Designing a minibinder against an NTF2 family protein

The target is a nuclear transport factor 2 (NTF2) family protein from Sphingomonadales, possibly a single domain of it. Its site combines nonpolar side chains from strands and helices with several positively charged residues.

Target sequence: MLKSASQTGAGVKQMAAGISQNAELLRAFAVDFLTCHNPEVARRIMHPGYCLSISGHLLSGREEQYLPATVAQLDLFPGLCVTVHDVILAPDAVAMRFTEHGVSSREGKVSSWGGITLFRIQDGTLRQGWAEEDYYARKLQLRSGKVNTIRAPHPAPWDEVIHLPNSETEEAIRAWLTSPCNLICGVDEISVGGPMLSDLIKVDIFEVSTLFTAGNRGAFHGNILGKYIGGFPEIKDGDQGKDMRIPVAVMADVIDGKVSNVQICADRLGTSRRLSS

Starting binder, 66 residues: MEEDLDEIIEKLKKLIENAEEENKSGEANEETKEEVKKIFGELFFVIVDLDDEDYQELEKLLKKVL

A model of the two together, with the target as the first chain:
């Protein structure tokens, strides 16, 4: 009579399993699916209605668009590996910062490029994704044959603890975003070669697509809006001043009410191609 | 067995050209447009590596039929 349902191991086990299950979903995605080139894992860990927002596009449906596109990339890079460097775990959302690397079967050349992906979790599966990857770096590397000389490190042990959403963390991040030049000043850009964001855009505003927090950390996806100021060598000088939309994915800390340790990945390649169209 | 990416892109270009001819004749075929969308979606992550000129040509063709 001294134990209640709130004190049983079942309640604690379910919370711990949910925490462990969210980290296990990311591991299965990065290792068992993408690194092992096994699309059957995606069928286990992703909702059939899974959709991915990336590079200003939407891949809708796990079987309809996401898997065919992803399998085509895995076929082009038969040795593709994903190395996860950092994660943020909330009860119904997760984010990861990663590097993809491999050898292109078409080009015969090595490439390594970084990214950030956010996932919404529903019913124990990945339901929706927002990702940005530095495909500009991939294209440059495959064209030049210059490889990234810095190998991605082994991931640190993952923090398997889920941290709850935090309104103070969210308020700090949203206040920080009201000065959107913050996104291009003093942040760690996940990019290799070519222009940095500060070379490309005079920032006007940031539009949030999705945002979640986990304790003193947060992740978000959205669009930097502004004017093109130059910086892409492939773009004519006469295109300066054009309206510009740059999709980005971001991970950040909030320490003593201040946003810090900002990691950002921007869709430079898609942006360059949209400017040229 | 992996298909040659260049071969798939050429198939897509030909399919787009057929769809454009159907539009001009007034006999637009939604099945052809859906096939274009499907093939383009399957190539989404691999057309990253195209030269910018080739990508822009493909994108302009797609806009004519979609």
């Amino acid at each position: 009579m001294l134990k209640s349902a709130s004190q049983t191991g079942a309640g604690v086990k379910q919370m711990a399993a949910g925490i462990s299950q969210n980290a296990e979903l990311l591991r299965a995605f990065a290792v068992d699916f993408l690194t092992c080139h096994n699309p059957e894992v995606a069928r286990r860990i992703m909702h059939p209605g899974y959709c991915l927002s990336i590079s200003g596009h939407l891949l809708s449906g796990r079987e309809e668009q996401y898997l065919p596109a992803t399998v085509a990339q895995l076929d082009l890079f038969p040795g593709l590996c994903v190395t996860v460097h950092d994660v943020i775990l909330a009860p119904d959302a997760v984010a990861m910062r990663f590097t993809e690397h491999g050898v292109s079967s078409r080009e015969g050349k090595v490439s390594s490029w970084g990214g950030i992906t956010l996932f919404r979790i529903q019913d124990g599966t990945l339901r929706q994704g927002w990702a940005e990857e530095d495909y500009y770096a991939r294209k440059l590397q495959l064209r030049s044959g210059k490889v990234n000389t810095i190998r991605a490190p082994h991931p640190a042990p993952w923090d398997e603890v889920i941290h709850l959403p935090n309104s103070e963390t969210e308020e700090a991040i949203r206040a920080w975003l009201t000065s959107p030049c913050n996104l291009i000043c003093g942040v760690d850009e996940i990019s290799v070669g070519g222009p940095m964001l500060s070379d490309l855009i005079k920032v006007d505003i940031f539009e949030v697509s999705t945002l979640f927090t986990a304790g003193n950390r947060g992740a978000f996806h959205g669009n930097i809006l502004g004017k093109y100021i130059g910086g892409f060598p492939e773009i004519k000088d006469g295109d300066q001043g054009k309206d510009m939309r740059i999709p980005v994915a971001v991970m950040a800390d909030v320490i003593d009410g201040k946003v810090s340790n900002v990691q950002i990945c921007a869709d430079r390649l898609g942006t360059s191609r949209r400017l040229s169209s | 067995m992996e298909e040659d990416l260049d071969e798939i892109i050429e198939k897509l270009k030909k399919l787009i050209e057929n769809a454009e001819e159907e539009n001009k004749s007034g006999e637009a075929n939604e099945e052809t447009k859906e096939e274009v969308k499907k093939i383009f979606g399957e190539l989404f992550f691999v057309i990253v590596d195209l030269d910018d000129e080739d990508y822009q040509e493909l994108e302009k063709l797609l806009k004519k039929v979609l």

The structures and binding effects described here all come from computation, and none has been measured.

The binder's second helix supplies most of the starting interface. Its Phe44 and Phe45 rest against the target's Ile54 and Leu59, while Val46 meets target Ala72 and Leu76. Further along, binder aspartates pair with target Arg138, Lys139, Arg143 and Arg273. Each round makes substitutions in the running best, initially this design, and is compared with it.

Round 1 makes Glu42→Gln and Gln56→Lys, and the modelled interface improves. In the second helix, Glu42 simply lay against target Pro68. Gln42 keeps that contact and hydrogen-bonds to the backbone of target Glu64, while its own backbone bonds to that of Ala69. An amide can donate a hydrogen bond where a carboxylate cannot, which may explain the gain. Position 56 only grazes target Ser276, before and after. Both substitutions enter the running best.

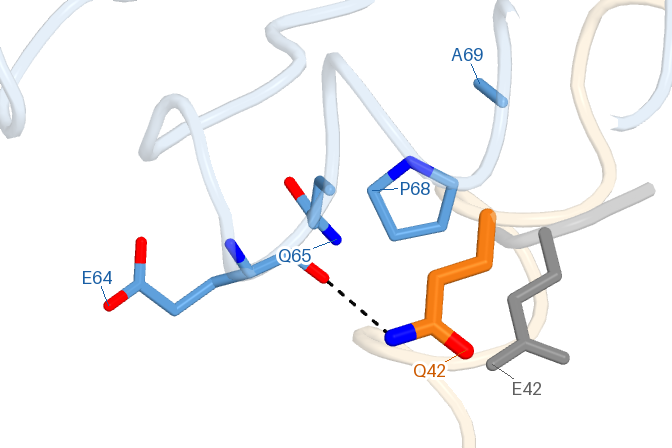
Glu42→Gln beside target Glu64, Gln65, Pro68 and Ala69, with the old side chain gray, the new one orange and target residues blue. These views use one predicted model apiece and draw its polar contacts as dashes; only those that persist from model to model count as bonds in the text.

Round 2 combines Gly41→Trp, Phe45→Met and Asp49→Tyr, which are predicted to destabilize the complex severely. The binder can no longer be placed reliably, so its new contacts are unknown. Gly41 sat close to target Leu59, Gln65 and Ala69, perhaps leaving no room for tryptophan. Phe45 filled a broad patch, and Asp49 formed a salt bridge with target Arg138. Any of the three could be responsible, and all are dropped.

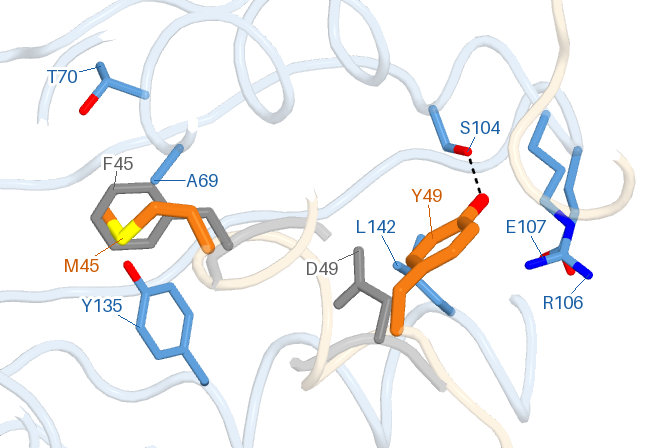
Phe45→Met and Asp49→Tyr, shown with target residues including Ala69, Thr70, Tyr135 and Leu142.

In round 3, Tyr55→Val and Lys56→Val in the third helix are predicted to be harmless. Val55 still touches target Arg273, as the tyrosine did, and Val56 now leans on Arg273 and Ser276. Binder Asp51 and Asp52 gain salt bridges, although Asp52 also approaches the like-charged target Glu234. With no net benefit, the running best stands.

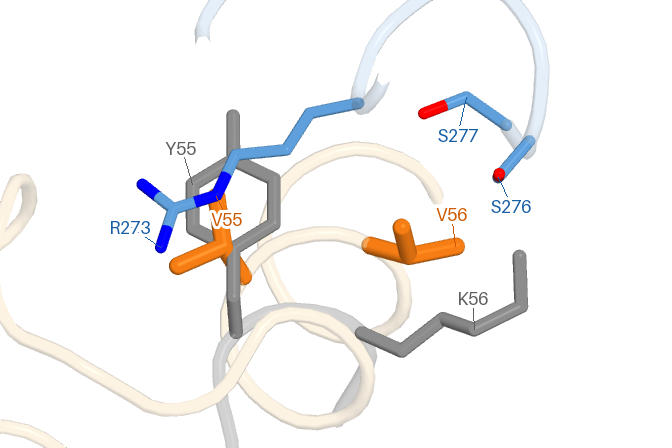
Tyr55→Val and Lys56→Val near target Arg273, Ser276 and Ser277.

With Lys37→Leu and Val48→Tyr in round 4, the modelled interaction gets weaker. Position 37 loses its backbone hydrogen bond to target Gln65. Tyr48 keeps valine's contact with target Tyr135 and reaches Ser55 and Leu269, but gives up a backbone hydrogen bond to Arg273. Binder Phe45 also parts from Tyr135, so the larger ring may be crowding its neighbor. Neither change is kept.

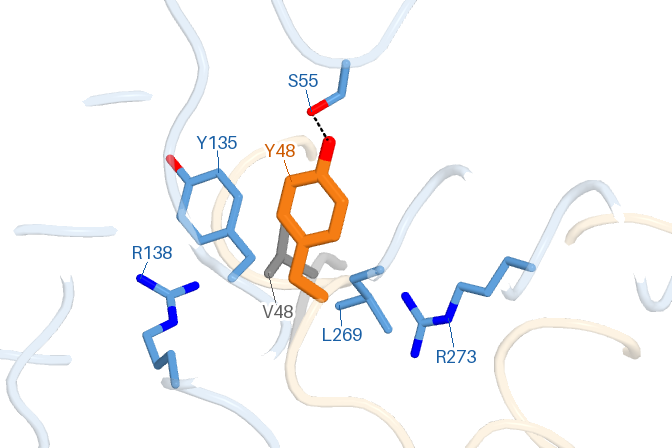
Val48→Tyr among target Ser55, Tyr135, Arg138, Leu269 and Arg273.

Round 5 brings Phe44→Asp and Ile47→Tyr. The pair is computed to be highly unfavorable, and no dependable binding arrangement emerges. Phe44 covered target Ile54, Ser55, His57 and Leu59, and putting a small, charged group on that largely nonpolar surface is a plausible cause. Ile47, whose backbone bonded to target Arg273, changes too and may contribute. Both are discarded.

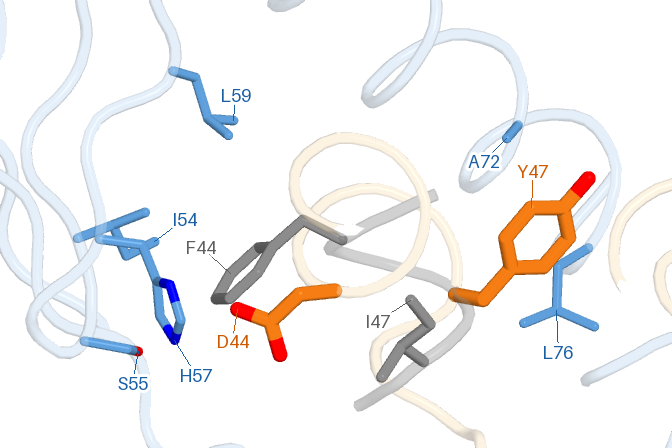
Phe44→Asp and Ile47→Tyr, overlaid on the earlier design's pose, with target Ile54, His57, Leu59, Ala72 and Leu76.

Round 6 tries Phe45→Tyr and Glu59→Thr, leaving the modelled interface about as good as before. Tyr45 retains target Ala69, Thr70, Gln73 and Tyr135, but loses Ile54, Leu59 and the backbone hydrogen bond to Arg138. Thr59 drops glutamate's hydrogen bond to target Ser277. A ring of similar size appears tolerable at 45, but the running best is unchanged.

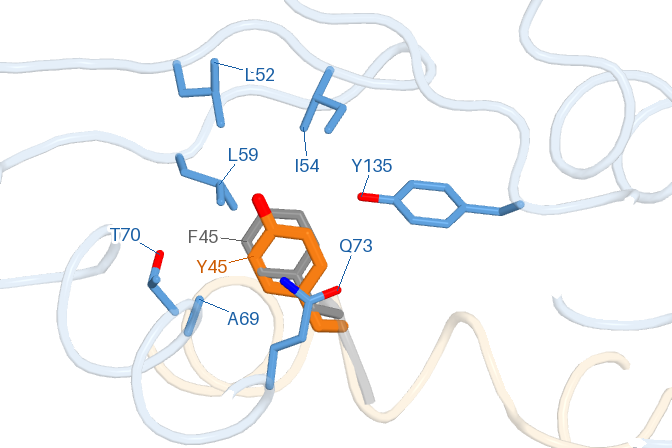
Phe45→Tyr with target Ile54, Leu59, Ala69, Thr70, Gln73 and Tyr135.

Val36→Ala and Val46→Leu, in round 7, are predicted to stabilize the complex. Position 36 stays clear of the target. In the running best Val46 reaches only target Ala72, whereas the longer leucine spans Ala72 and Leu76, probably covering this nonpolar spot better. Binder Val48 regains contact with target Arg138 and Leu269, and Asp49 with Leu142, although Gln42 lets go of Glu64 and Pro68. Both substitutions are carried forward.

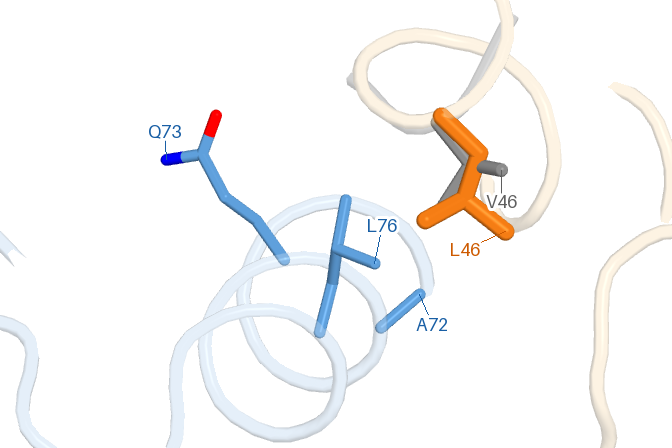
Val46→Leu facing target Ala72, Gln73 and Leu76.

Round 8 makes Leu5→Asp and Asp52→Gln, and the modelled interface deteriorates. In the first helix, Asp5 replaces leucine's packing against target Arg106 with a salt bridge. Neutral Gln52, however, loses the salt bridge to target Lys139, and the contacts just regained by binder Val48 and Asp49 disappear. The new charge pair apparently fails to offset these losses, and the variant is set aside.

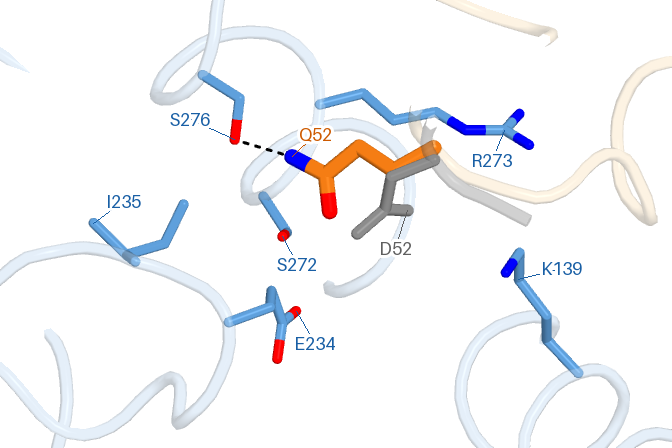
Asp52→Gln near target Lys139, Glu234, Arg273 and Ser276.

In round 9, Glu2→Ser, Phe45→Trp and Leu50→Glu are predicted to be harmful. The binder shifts on the target. Trp45 leaves target Ile54 and Thr70 for Ala72 and Leu76, and binder Phe44 also loses Ile54, suggesting that the double ring is too bulky for phenylalanine's place. Glu50 lacks leucine's backbone hydrogen bond to target Arg273, and Ser2 no longer meets target Asp75. None is retained.

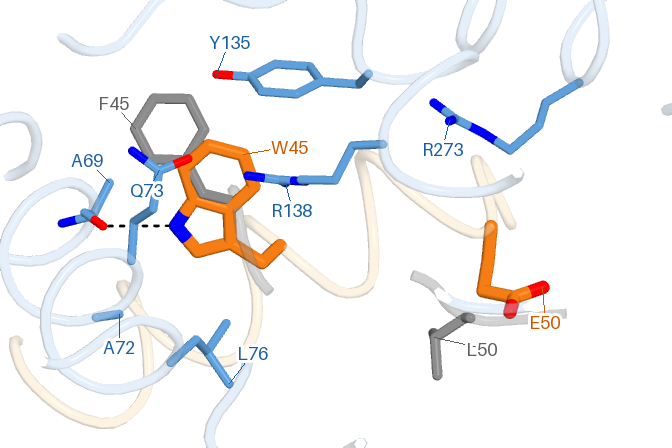
Phe45→Trp and Leu50→Glu with target Ala69, Ala72, Gln73, Leu76, Tyr135 and Arg273.

Round 10 pairs Lys37→Tyr with Leu50→Trp, a combination computed to be unfavorable. Tyr37 loses the backbone hydrogen bond to target Gln65. Trp50, in the loop after the second helix, keeps its backbone bond to target Arg273 and adds one to Arg143, and the third helix gains polar contacts too. The contacts therefore do not clearly explain the decline. The running best stays.

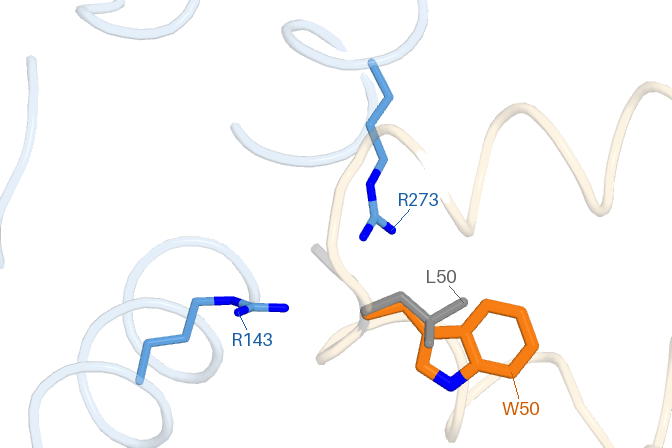
Leu50→Trp beside target Arg143 and Arg273.

Round 11 introduces Glu2→Asp, Glu34→Ala and Leu66→Phe, and the modelled interaction gets stronger. Asp2 no longer presses against target Asp75, although the like charges remain close. Positions 34 and 66 make no lasting contact with the target, and binder Gln42 returns to target Pro68. These small differences leave the gain largely unexplained, though alanine may favor the second helix. All three join the running best.

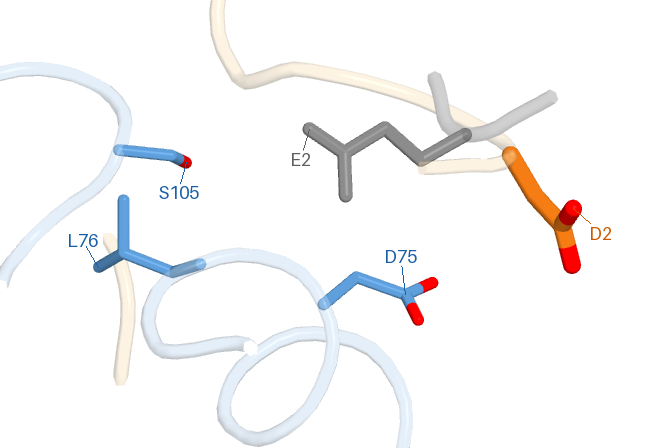
Glu2→Asp near target Asp75, Leu76 and Ser105.

After Asp6→Tyr, Phe44→Tyr and Tyr55→Gln in round 12, the modelled interface deteriorates sharply. Tyr44 keeps phenylalanine's contacts and adds hydrogen bonds to target Ser55 and the Ile54 backbone, while Gln55 still touches target Arg273. Tyr6 loses the salt bridge to target Arg106, and binder Leu5 leaves that arginine too. Losing this anchor may matter, as may the cost of burying a hydroxyl at 44. The set is rejected.

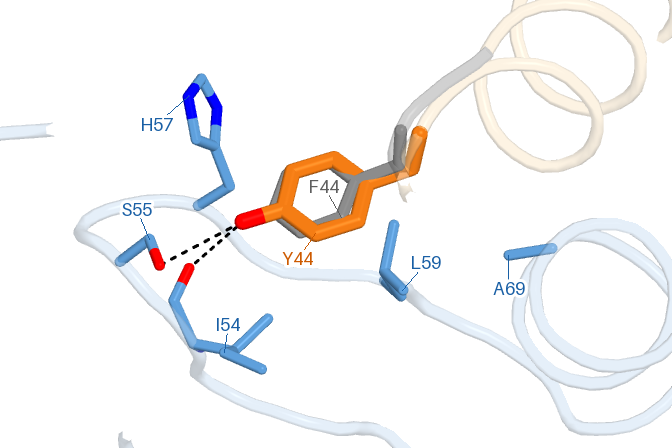
Phe44→Tyr against target Ile54, Ser55, His57 and Leu59.

Round 13 makes Lys37→Tyr, Phe40→Leu and Phe44→Trp, which are predicted to be very harmful. This time Tyr37 keeps the backbone bond to target Gln65, losing only lysine's packing there. Leu40 no longer reaches target His57 and Leu59. Trp44 holds the old contacts and adds Ser55, but binder Phe45 loses target Ile54, and Lys38 and Gln42 lose Pro68. Resizing these side chains may unseat the helix. All three are dropped.

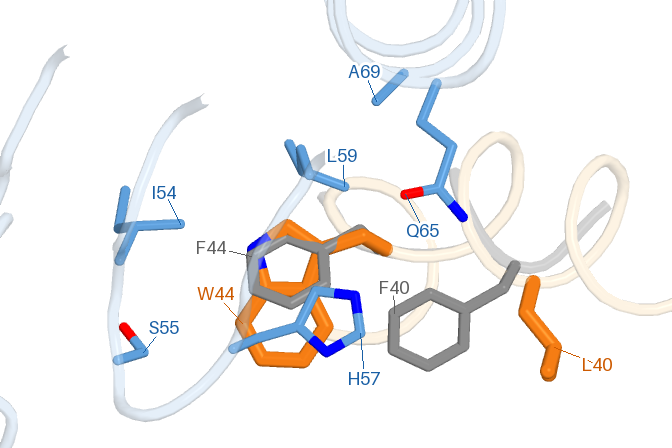
Phe40→Leu and Phe44→Trp with target Ile54, Ser55, His57, Leu59 and Gln65.

Lys38→Leu and Leu50→Phe, in round 14, are predicted to destabilize the complex. Each preserves the earlier contact, Leu38 against target Pro68 and Phe50 through its backbone to target Arg273. Elsewhere, binder Asp6 loses its salt bridge to Arg106 and Gln42 leaves Pro68, so the cost may be indirect. Neither is kept.

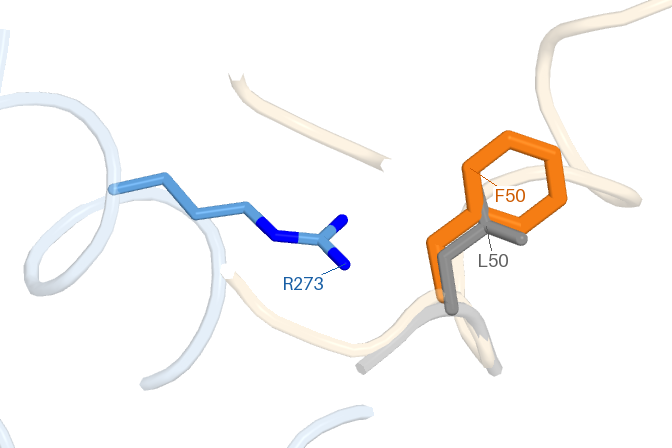
Leu50→Phe next to target Arg273.

Round 15 makes Asp51→Ser and Glu59→Asp, with essentially no effect on the modelled interaction. Asp51 only brushed target Lys139 and Arg143, and serine still brushes Arg143. Position 59 remains at the fringe of target Ser277. Such loose contacts presumably contribute little, and the running best stands.

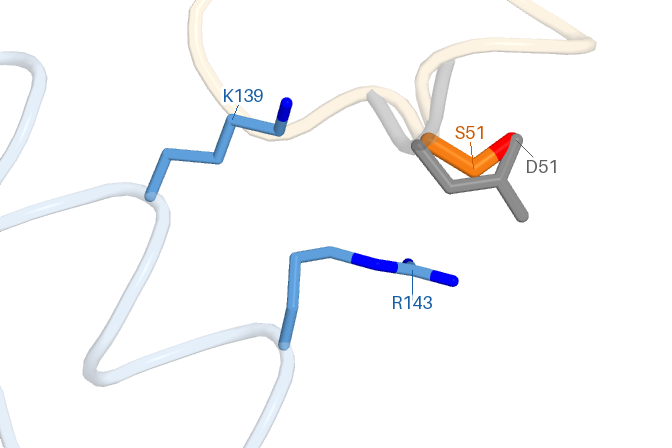
Asp51→Ser near target Lys139 and Arg143.

The best design overall comes from round 11 and carries Glu2→Asp, Glu34→Ala, Val36→Ala, Glu42→Gln, Val46→Leu, Gln56→Lys and Leu66→Phe. Its modelled interface is much better than the starting one and is predicted with confidence.

Final sequence: MDEDLDEIIEKLKKLIENAEEENKSGEANEETKAEAKKIFGQLFFLIVDLDDEDYKELEKLLKKVF

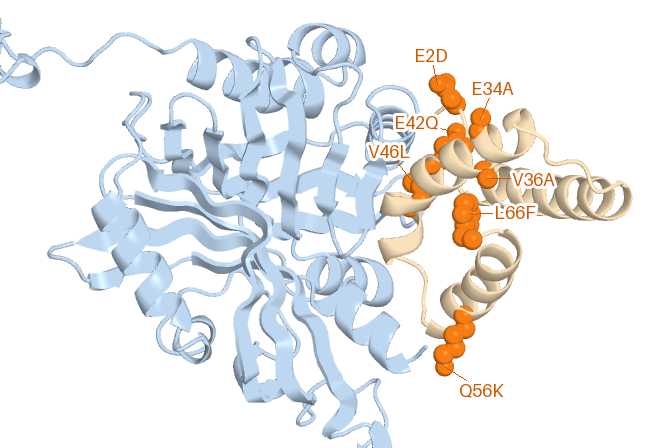
The final complex, with the target pale blue, the binder pale orange and side chains that differ from the start as orange spheres.

Since substitutions always came in groups, preferences at single positions are inferences. The predictions favor a nonpolar face on the binder's second helix: phenylalanines at 40 and 44 over target His57 and Leu59, phenylalanine at 45 between Ile54 and Tyr135, leucine at 46 against Ala72 and Leu76, and a compact valine at 48. Tyrosine appears tolerable at 45, and neutral glutamine suits 42, beside target Pro68.

Around that face, the predictions favor acidic side chains at binder positions 6, 49 and 52, opposite target Arg106, Arg138 and Lys139, and intact backbone hydrogen bonds from 47, 48 and 50 to target Arg273. Positions 51, 55, 56 and 59 appear more forgiving. Every variant that replaces Lys37, Phe44 or Leu50 fares worse in the models, as do those with bulky rings at 41 or 48 or tryptophan at 45. Such changes are best avoided, even when they offer new contacts.